# Shaping a minibinder for a Bacteroidia nucleotidyltransferase

A glycine sits in the middle of this binding site, leaving a stretch of helix with no side chain for a partner to work around. It belongs to the target, a nucleotidyltransferase from Bacteroidia, and the binder modelled against it was a helical miniprotein of 70 residues. None of these binders was made or tested, and the structures and binding effects are all predictions.

Target sequence: MREDAKDQTRLLHILEAIDNICEFTEGVSFNEYKSNKILRFAIIKNLEIVGEAAYLITKTFRSSYPEIEWDAMIGMRHVLVHGYYQIKDEIVWATIQTELVPLKEKIKQCQTKDSVTNEN

Starting binder: MSPFEQLNEEEQREVGRKFFKLLRDYLEAYKEEHGDDYPDLEHSEAMIQLFRELHEEQDGLPEEILEARQ

In the starting model, the binder's first helix lay across that glycine, G75, touching it with L23 and L27. Binder F19 and F20 rested nearby, while the loop after this helix and the start of the second helix reached toward target H78 and H82. A script chose the substitutions, applying each set to the best design so far.

Step 1. All told, the variant with R13A and F19L was predicted to bind the target more weakly. Binder R13 had rested on target T98, and F19 had filled a largely hydrophobic patch formed by target M76, I87, I91 and T95. Both replacements were smaller and may have covered less surface, but the variant could not be placed reliably, and neither substitution could be blamed alone.

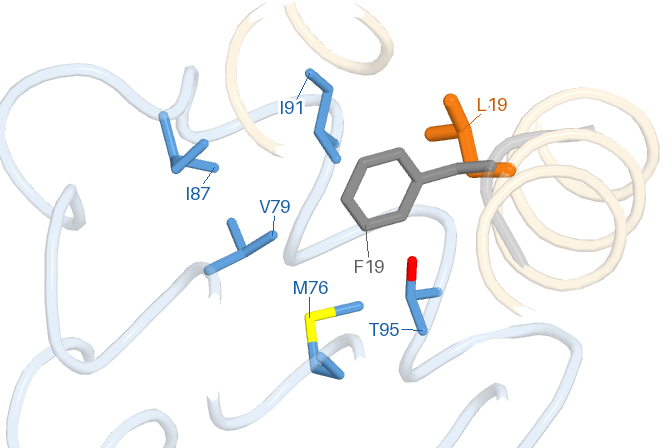
F19L beside target M76, I87, I91 and T95, with the old side chain in gray, the new one in orange and target residues in blue. Each close-up shows one of several predicted models, with close polar atoms joined by dashes; the discussion ignores those that don't recur across predictions.

Step 2. Next came R17K, F19M and S44P, with no real change in predicted binding. Binder K17 settled on target T98, which the arginine had only grazed. M19 kept only I91 from the phenylalanine's patch, and P44 lost the serine's contact with target H82. Meanwhile, binder I48 and F51 picked up target Y84, so gains may have offset losses. The starting design stayed in place.

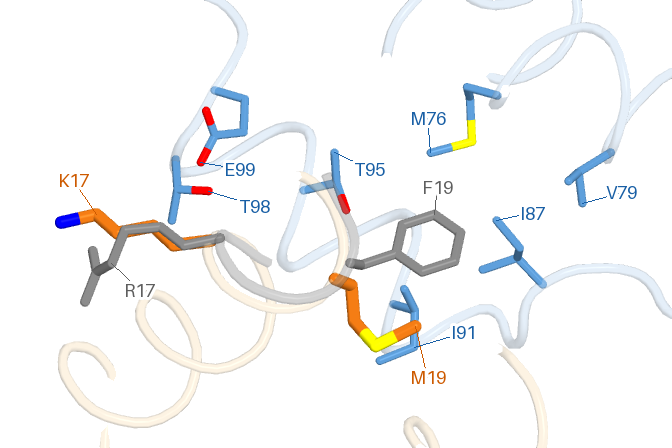
F19M and R17K, with target M76, I87, I91, T95, T98 and E99.

Step 3. The F20K and M47Y pair hurt predicted binding. Binder F20 had lain among target E69, A72, T95 and E99, and M47 against target H78. Lysine might seem a natural partner for the glutamates, but a flat ring can cover their carbon stems and the neighboring alanine in a way a thin chain cannot. That explanation is tentative, since tyrosine arrived too and the model gave no dependable arrangement.

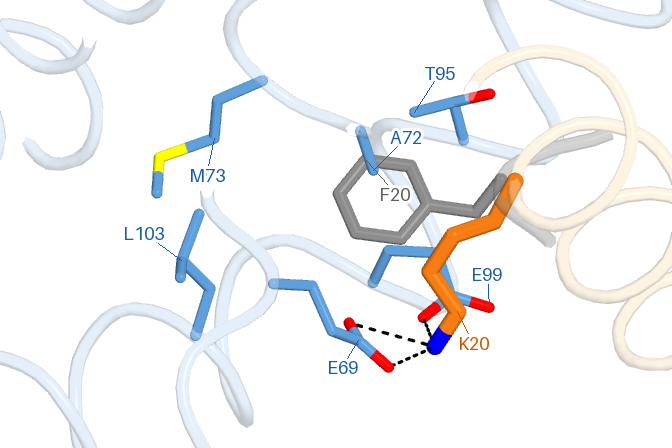
F20K among target E69, A72, T95 and E99.

Step 4. Put simply, L41N with I65W was expected to leave the binder sticking about as before. Binder L41 had packed against target H82 and hydrogen-bonded to it through the backbone, whereas N41 only brushed it. The bulky W65 scarcely reached target I91, and the salt bridge from binder E5 to target K34 disappeared. These peripheral losses seemed to cost little, but the pair was not kept.

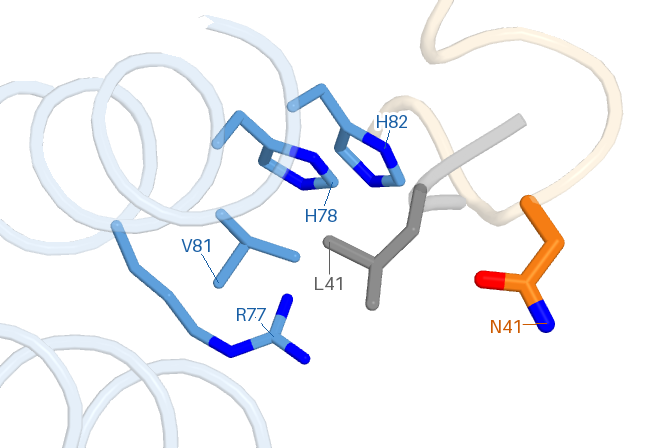
L41N near target R77, H78 and H82.

Step 5. The variant carrying I65V and E67M was predicted to bind no differently. Neither position, both late in the binder's second helix, had held a steady contact. Now V65 skimmed target K88 and I91, while M67 and binder I48 lay against target Y85. Methionine suits an aromatic neighbor, yet this extra packing brought no evident benefit and was not carried forward.

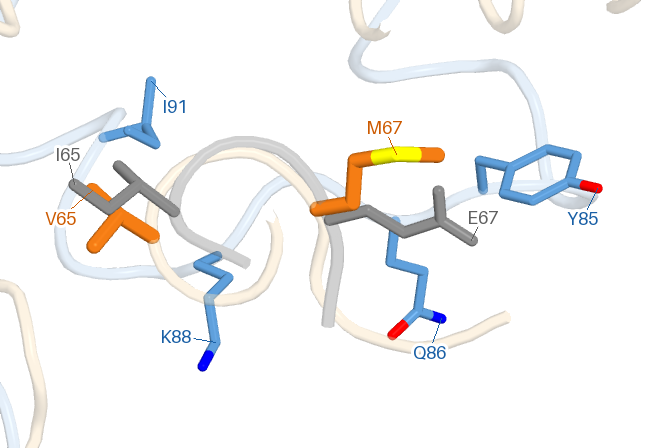
I65V and E67M, with target Y85, K88 and I91.

Step 6. G16D, on its own, brought a large drop in predicted binding. Binder G16 had sat in the first helix, just grazing target A94, T95, T98 and E99. The variant had no trustworthy placement, but aspartate would probably crowd this close approach between helices and bring a negative charge near E99. A residue with little contact can still matter because of the room it leaves.

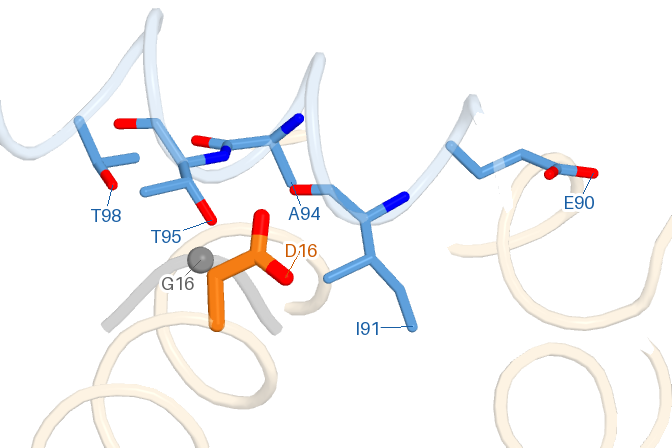
G16D beside target A94, T95 and T98, with the variant laid onto the earlier design's pose.

Step 7. The combination of L41N and Q49E was neutral for predicted binding. This time binder N41 both packed on target H82 and hydrogen-bonded to it, much as the leucine had. Position 49 in the second helix had no lasting target contact as either glutamine or glutamate. The interface was essentially preserved, and the starting design remained the best so far.

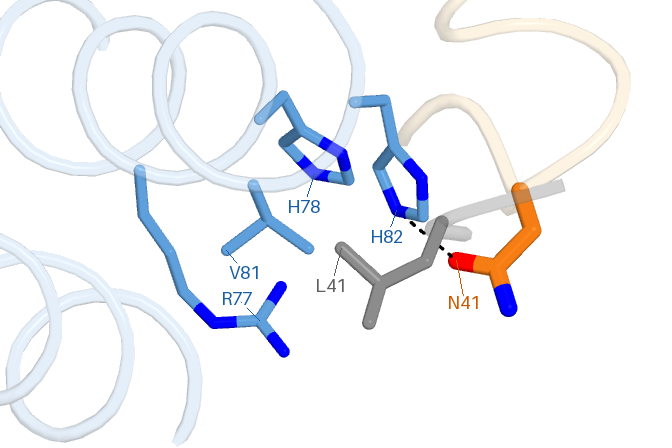
L41N with target H78, V81 and H82.

Step 8. Put simply, F19M with L27D was predicted to make the binder stick far less tightly. Binder L27 had covered target D71, I74 and G75, so an aspartate there would replace a greasy contact with a charge next to another acid. No reliable complex emerged to confirm this. Because F19M had been tolerated in step 2, albeit with different partners, L27D was the likelier cause.

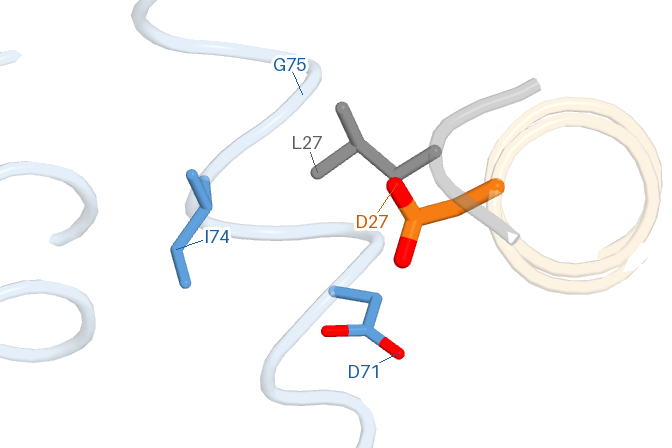
L27D beside target D71, I74 and G75.

Step 9. All told, the Y26R and H55F variant was predicted to bind more strongly. Binder H55, in the second helix, had made no steady contact, but F55 packed against target V79, G83, Q86 and I87. A nonpolar ring suits a surface of valine, isoleucine and exposed backbone. Elsewhere, binder E42 gained target H82 and F51 gained H78, while L27 lost I74 and P39 lost H78. Position 26 stayed off the target, making F55 the more plausible source of the gain, though it was not tested alone. Both substitutions were carried forward.

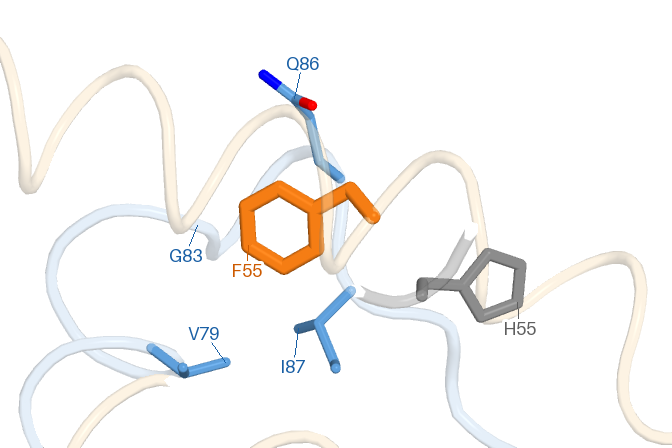
H55F with target V79, G83, Q86 and I87, with the old binder laid onto the new pose.

Step 10. With L23Q and L27Y, predicted binding fell below that of the best design so far. The two binder leucines had covered target G75, with L23 also touching M76 and L27 touching D71. Glutamine would put a polar group on this surface, and tyrosine would demand more room. Either could have disturbed the fit, and the model left the variant's position unresolved.

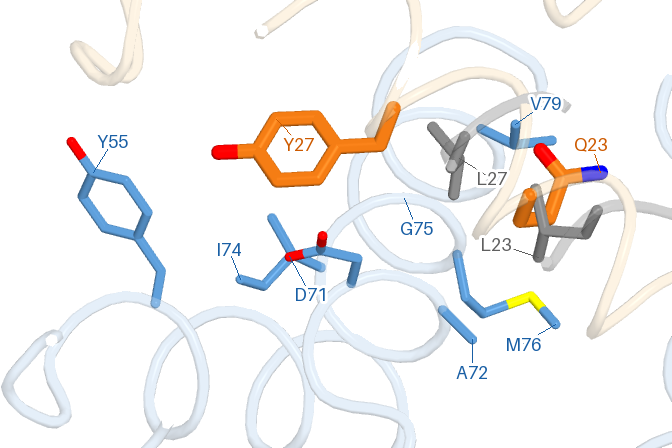
L23Q and L27Y, with target D71, G75 and M76.

Step 11. Together, F4L, F20Y and F51Y badly hurt predicted binding. Near the binder's N terminus, F4 had packed on target F30, E90 and A94. F20 had occupied its site by target A72 and T95, and F51 had rested on target H78 and V79. Losing one ring and adding hydroxyls to the others may have spoiled close packing, but without a credible model of the complex, the damage could not be assigned.

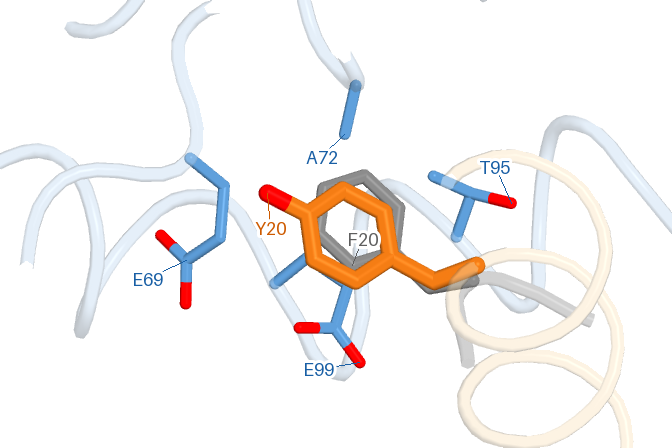
F20Y among target E69, A72, T95 and E99.

Step 12. Put simply, R26K, Y38P and E64D were expected to make the binder stick more tightly. Binder Y38 had hydrogen-bonded to target D71 and packed on I74, whereas P38 only grazed target Y55 and H78. Positions 26 and 64 remained off the interface. However, binder D40 gained a salt bridge to target R77 and L54 met target V79, although D37 came close to the like-charged target D71 and E42 lost H82. Proline restricts the backbone and may have reshaped the loop usefully, though its effect was not isolated. All three substitutions were kept.

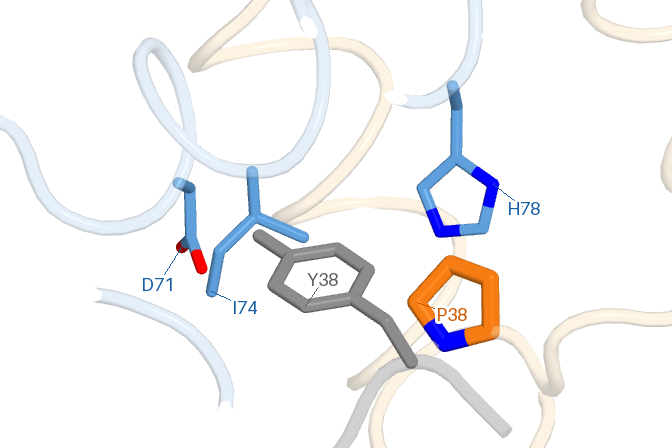
Y38P near target D71, I74 and H78.

Step 13. The variant with R17Y, L23K and D37W was predicted to bind far more weakly. Binder L23 had packed on target A72, G75 and M76, where a lysine would risk burying its charge. Tryptophan removed the acid with which binder D37 had formed a salt bridge to target R62, while R17 had only skimmed target T98 and E99. The first two losses looked more serious, but the new contacts could not be modelled with confidence.

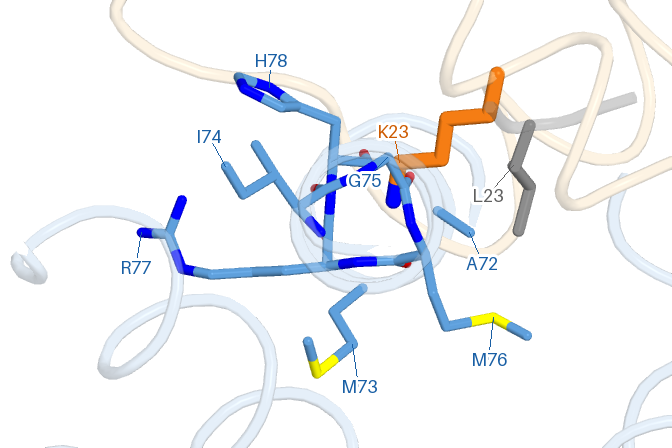
L23K beside target A72, G75 and M76, with the variant laid onto the earlier design's pose.

Step 14. Trying L23F with L27H gave a steep decline in predicted binding. Both binder leucines over target G75 became rings, and no convincing bound arrangement was found. Phenylalanine is hydrophobic, so greasiness at position 23 was not enough to sustain this pair. With steps 8, 10 and 13, this suggested that the surface favors leucine's shape as well as its chemistry, though neither position was changed alone.

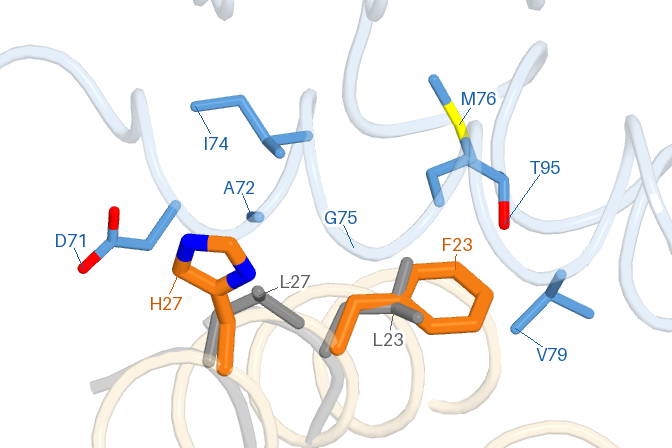
L23F and L27H, with target D71, A72, G75 and M76.

Step 15. The L41N change, made alone, helped predicted binding. By now binder L41 only brushed target H82, and N41 had no steady contact at all, so the contacts did not explain the gain. Asparagine may have suited the loop containing P38 better than leucine did. The same substitution had been part of neutral pairs in steps 4 and 7, so its value may depend on context. This variant became the best design so far.

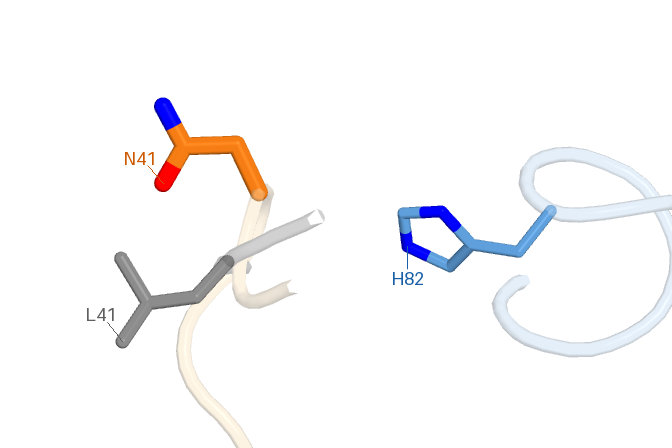
L41N near target H82.

Step 16. Put simply, F20R with R24K was predicted to loosen the binder's hold. Binder R20 formed salt bridges with target E69 and E99 and still touched A72, but gave up the ring's packing on T95 and E69. K24 preserved the arginine's packing and salt bridge with E69, while binder L23 lost target A72. Like-charge approaches at binder E28 and K31 also vanished. Exposed salt bridges compete with water, and here they apparently could not make up for the lost packing.

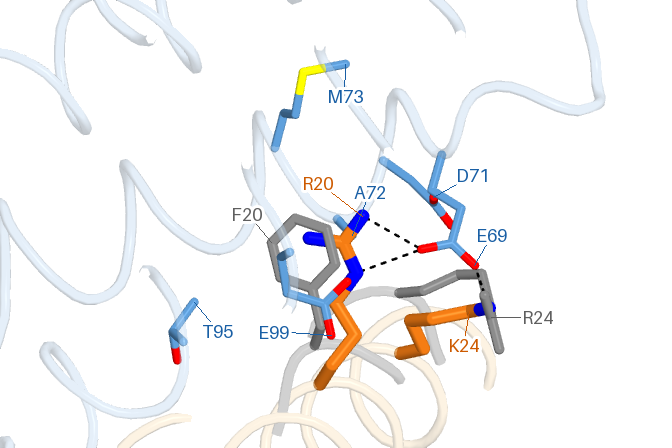
F20R and R24K, with target E69, A72, T95 and E99.

Step 17. All told, the F20V, H43Y and Q58M variant was expected to bind much more weakly. The short binder V20 reached only target E99, and binder R24 lost its packing on E69. Y43 still leaned on target H82 but lacked the histidine's hydrogen bond. Binder Q58 had packed on target I87, K88 and I91 and hydrogen-bonded to the K88 backbone, whereas M58, unable to donate that bond, kept only I91. The interface thinned at every substituted position, and the losses may have added up.

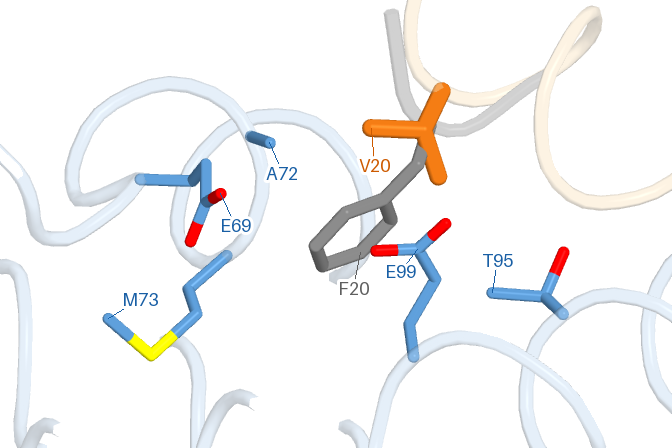
F20V among target E69, A72, T95 and E99.

Step 18. H43D with G60K improved on the best design so far in predicted binding. Binder D43 gave up the histidine's packing and hydrogen bond with target H82, position 60 stayed off the target, and binder F51 also lost H82. In exchange, binder R13 gained a backbone hydrogen bond to target T98, R17 packed on T98, and L23 reached target V79. The benefit seemed indirect, perhaps because an aspartate just before a helix can stabilize its first turn. Both substitutions were kept, and their effects could not be separated.

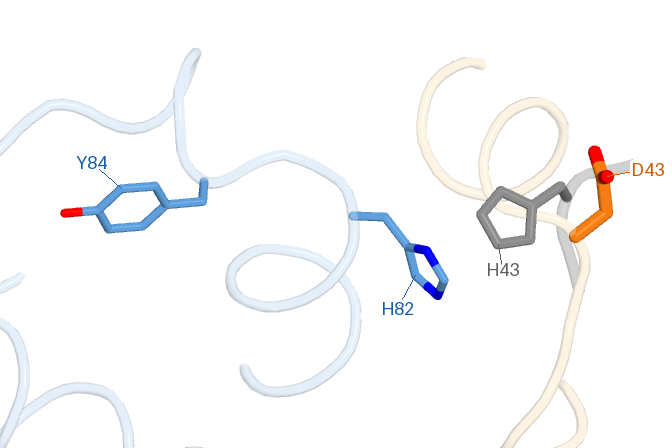
H43D near target H82 and Y84.

The design from step 18 was the best overall, with a confidently modelled interface and far better predicted binding than the start. It carried Y26K, Y38P, L41N, H43D, H55F, G60K and E64D.

Final binder: MSPFEQLNEEEQREVGRKFFKLLRDKLEAYKEEHGDDPPDNEDSEAMIQLFRELFEEQDKLPEDILEARQ

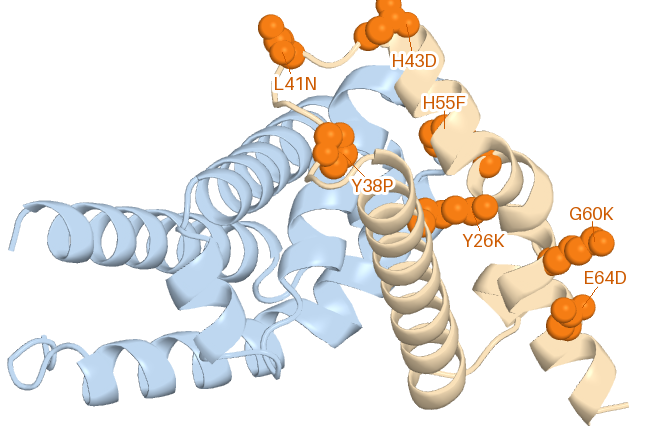
The whole final complex, with the target in pale blue, the binder in pale orange and side chains that differ from the start as orange spheres.

So what does this target want? The predictions favor a hydrophobic core on the binder's first helix: leucines at 23 and 27 over target G75, F19 against target M76, I87 and I91, and F20 against target A72 and T95. They also favor the tiny glycine at 16. The best model extended this core with binder F4 on target F30 and W93, F51 and F55 around target V79, and a glutamine at 58 to hydrogen-bond with the target backbone.

Around the rim, the favored design paired binder E5, R24, K31, D36, D37, D40 and D59 with target K34, E69, D71, K59, R62, R77 and K88, respectively. Its loop carried P38, N41 and D43, and did well with little direct contact from them. The predictions argue against aspartate at 16, against charged, polar or ring-shaped replacements for the two leucines, and against trading away F20, even for salt bridges. Only the first of those warnings rests on a lone substitution; the others come from combinations that repeatedly pointed the same way.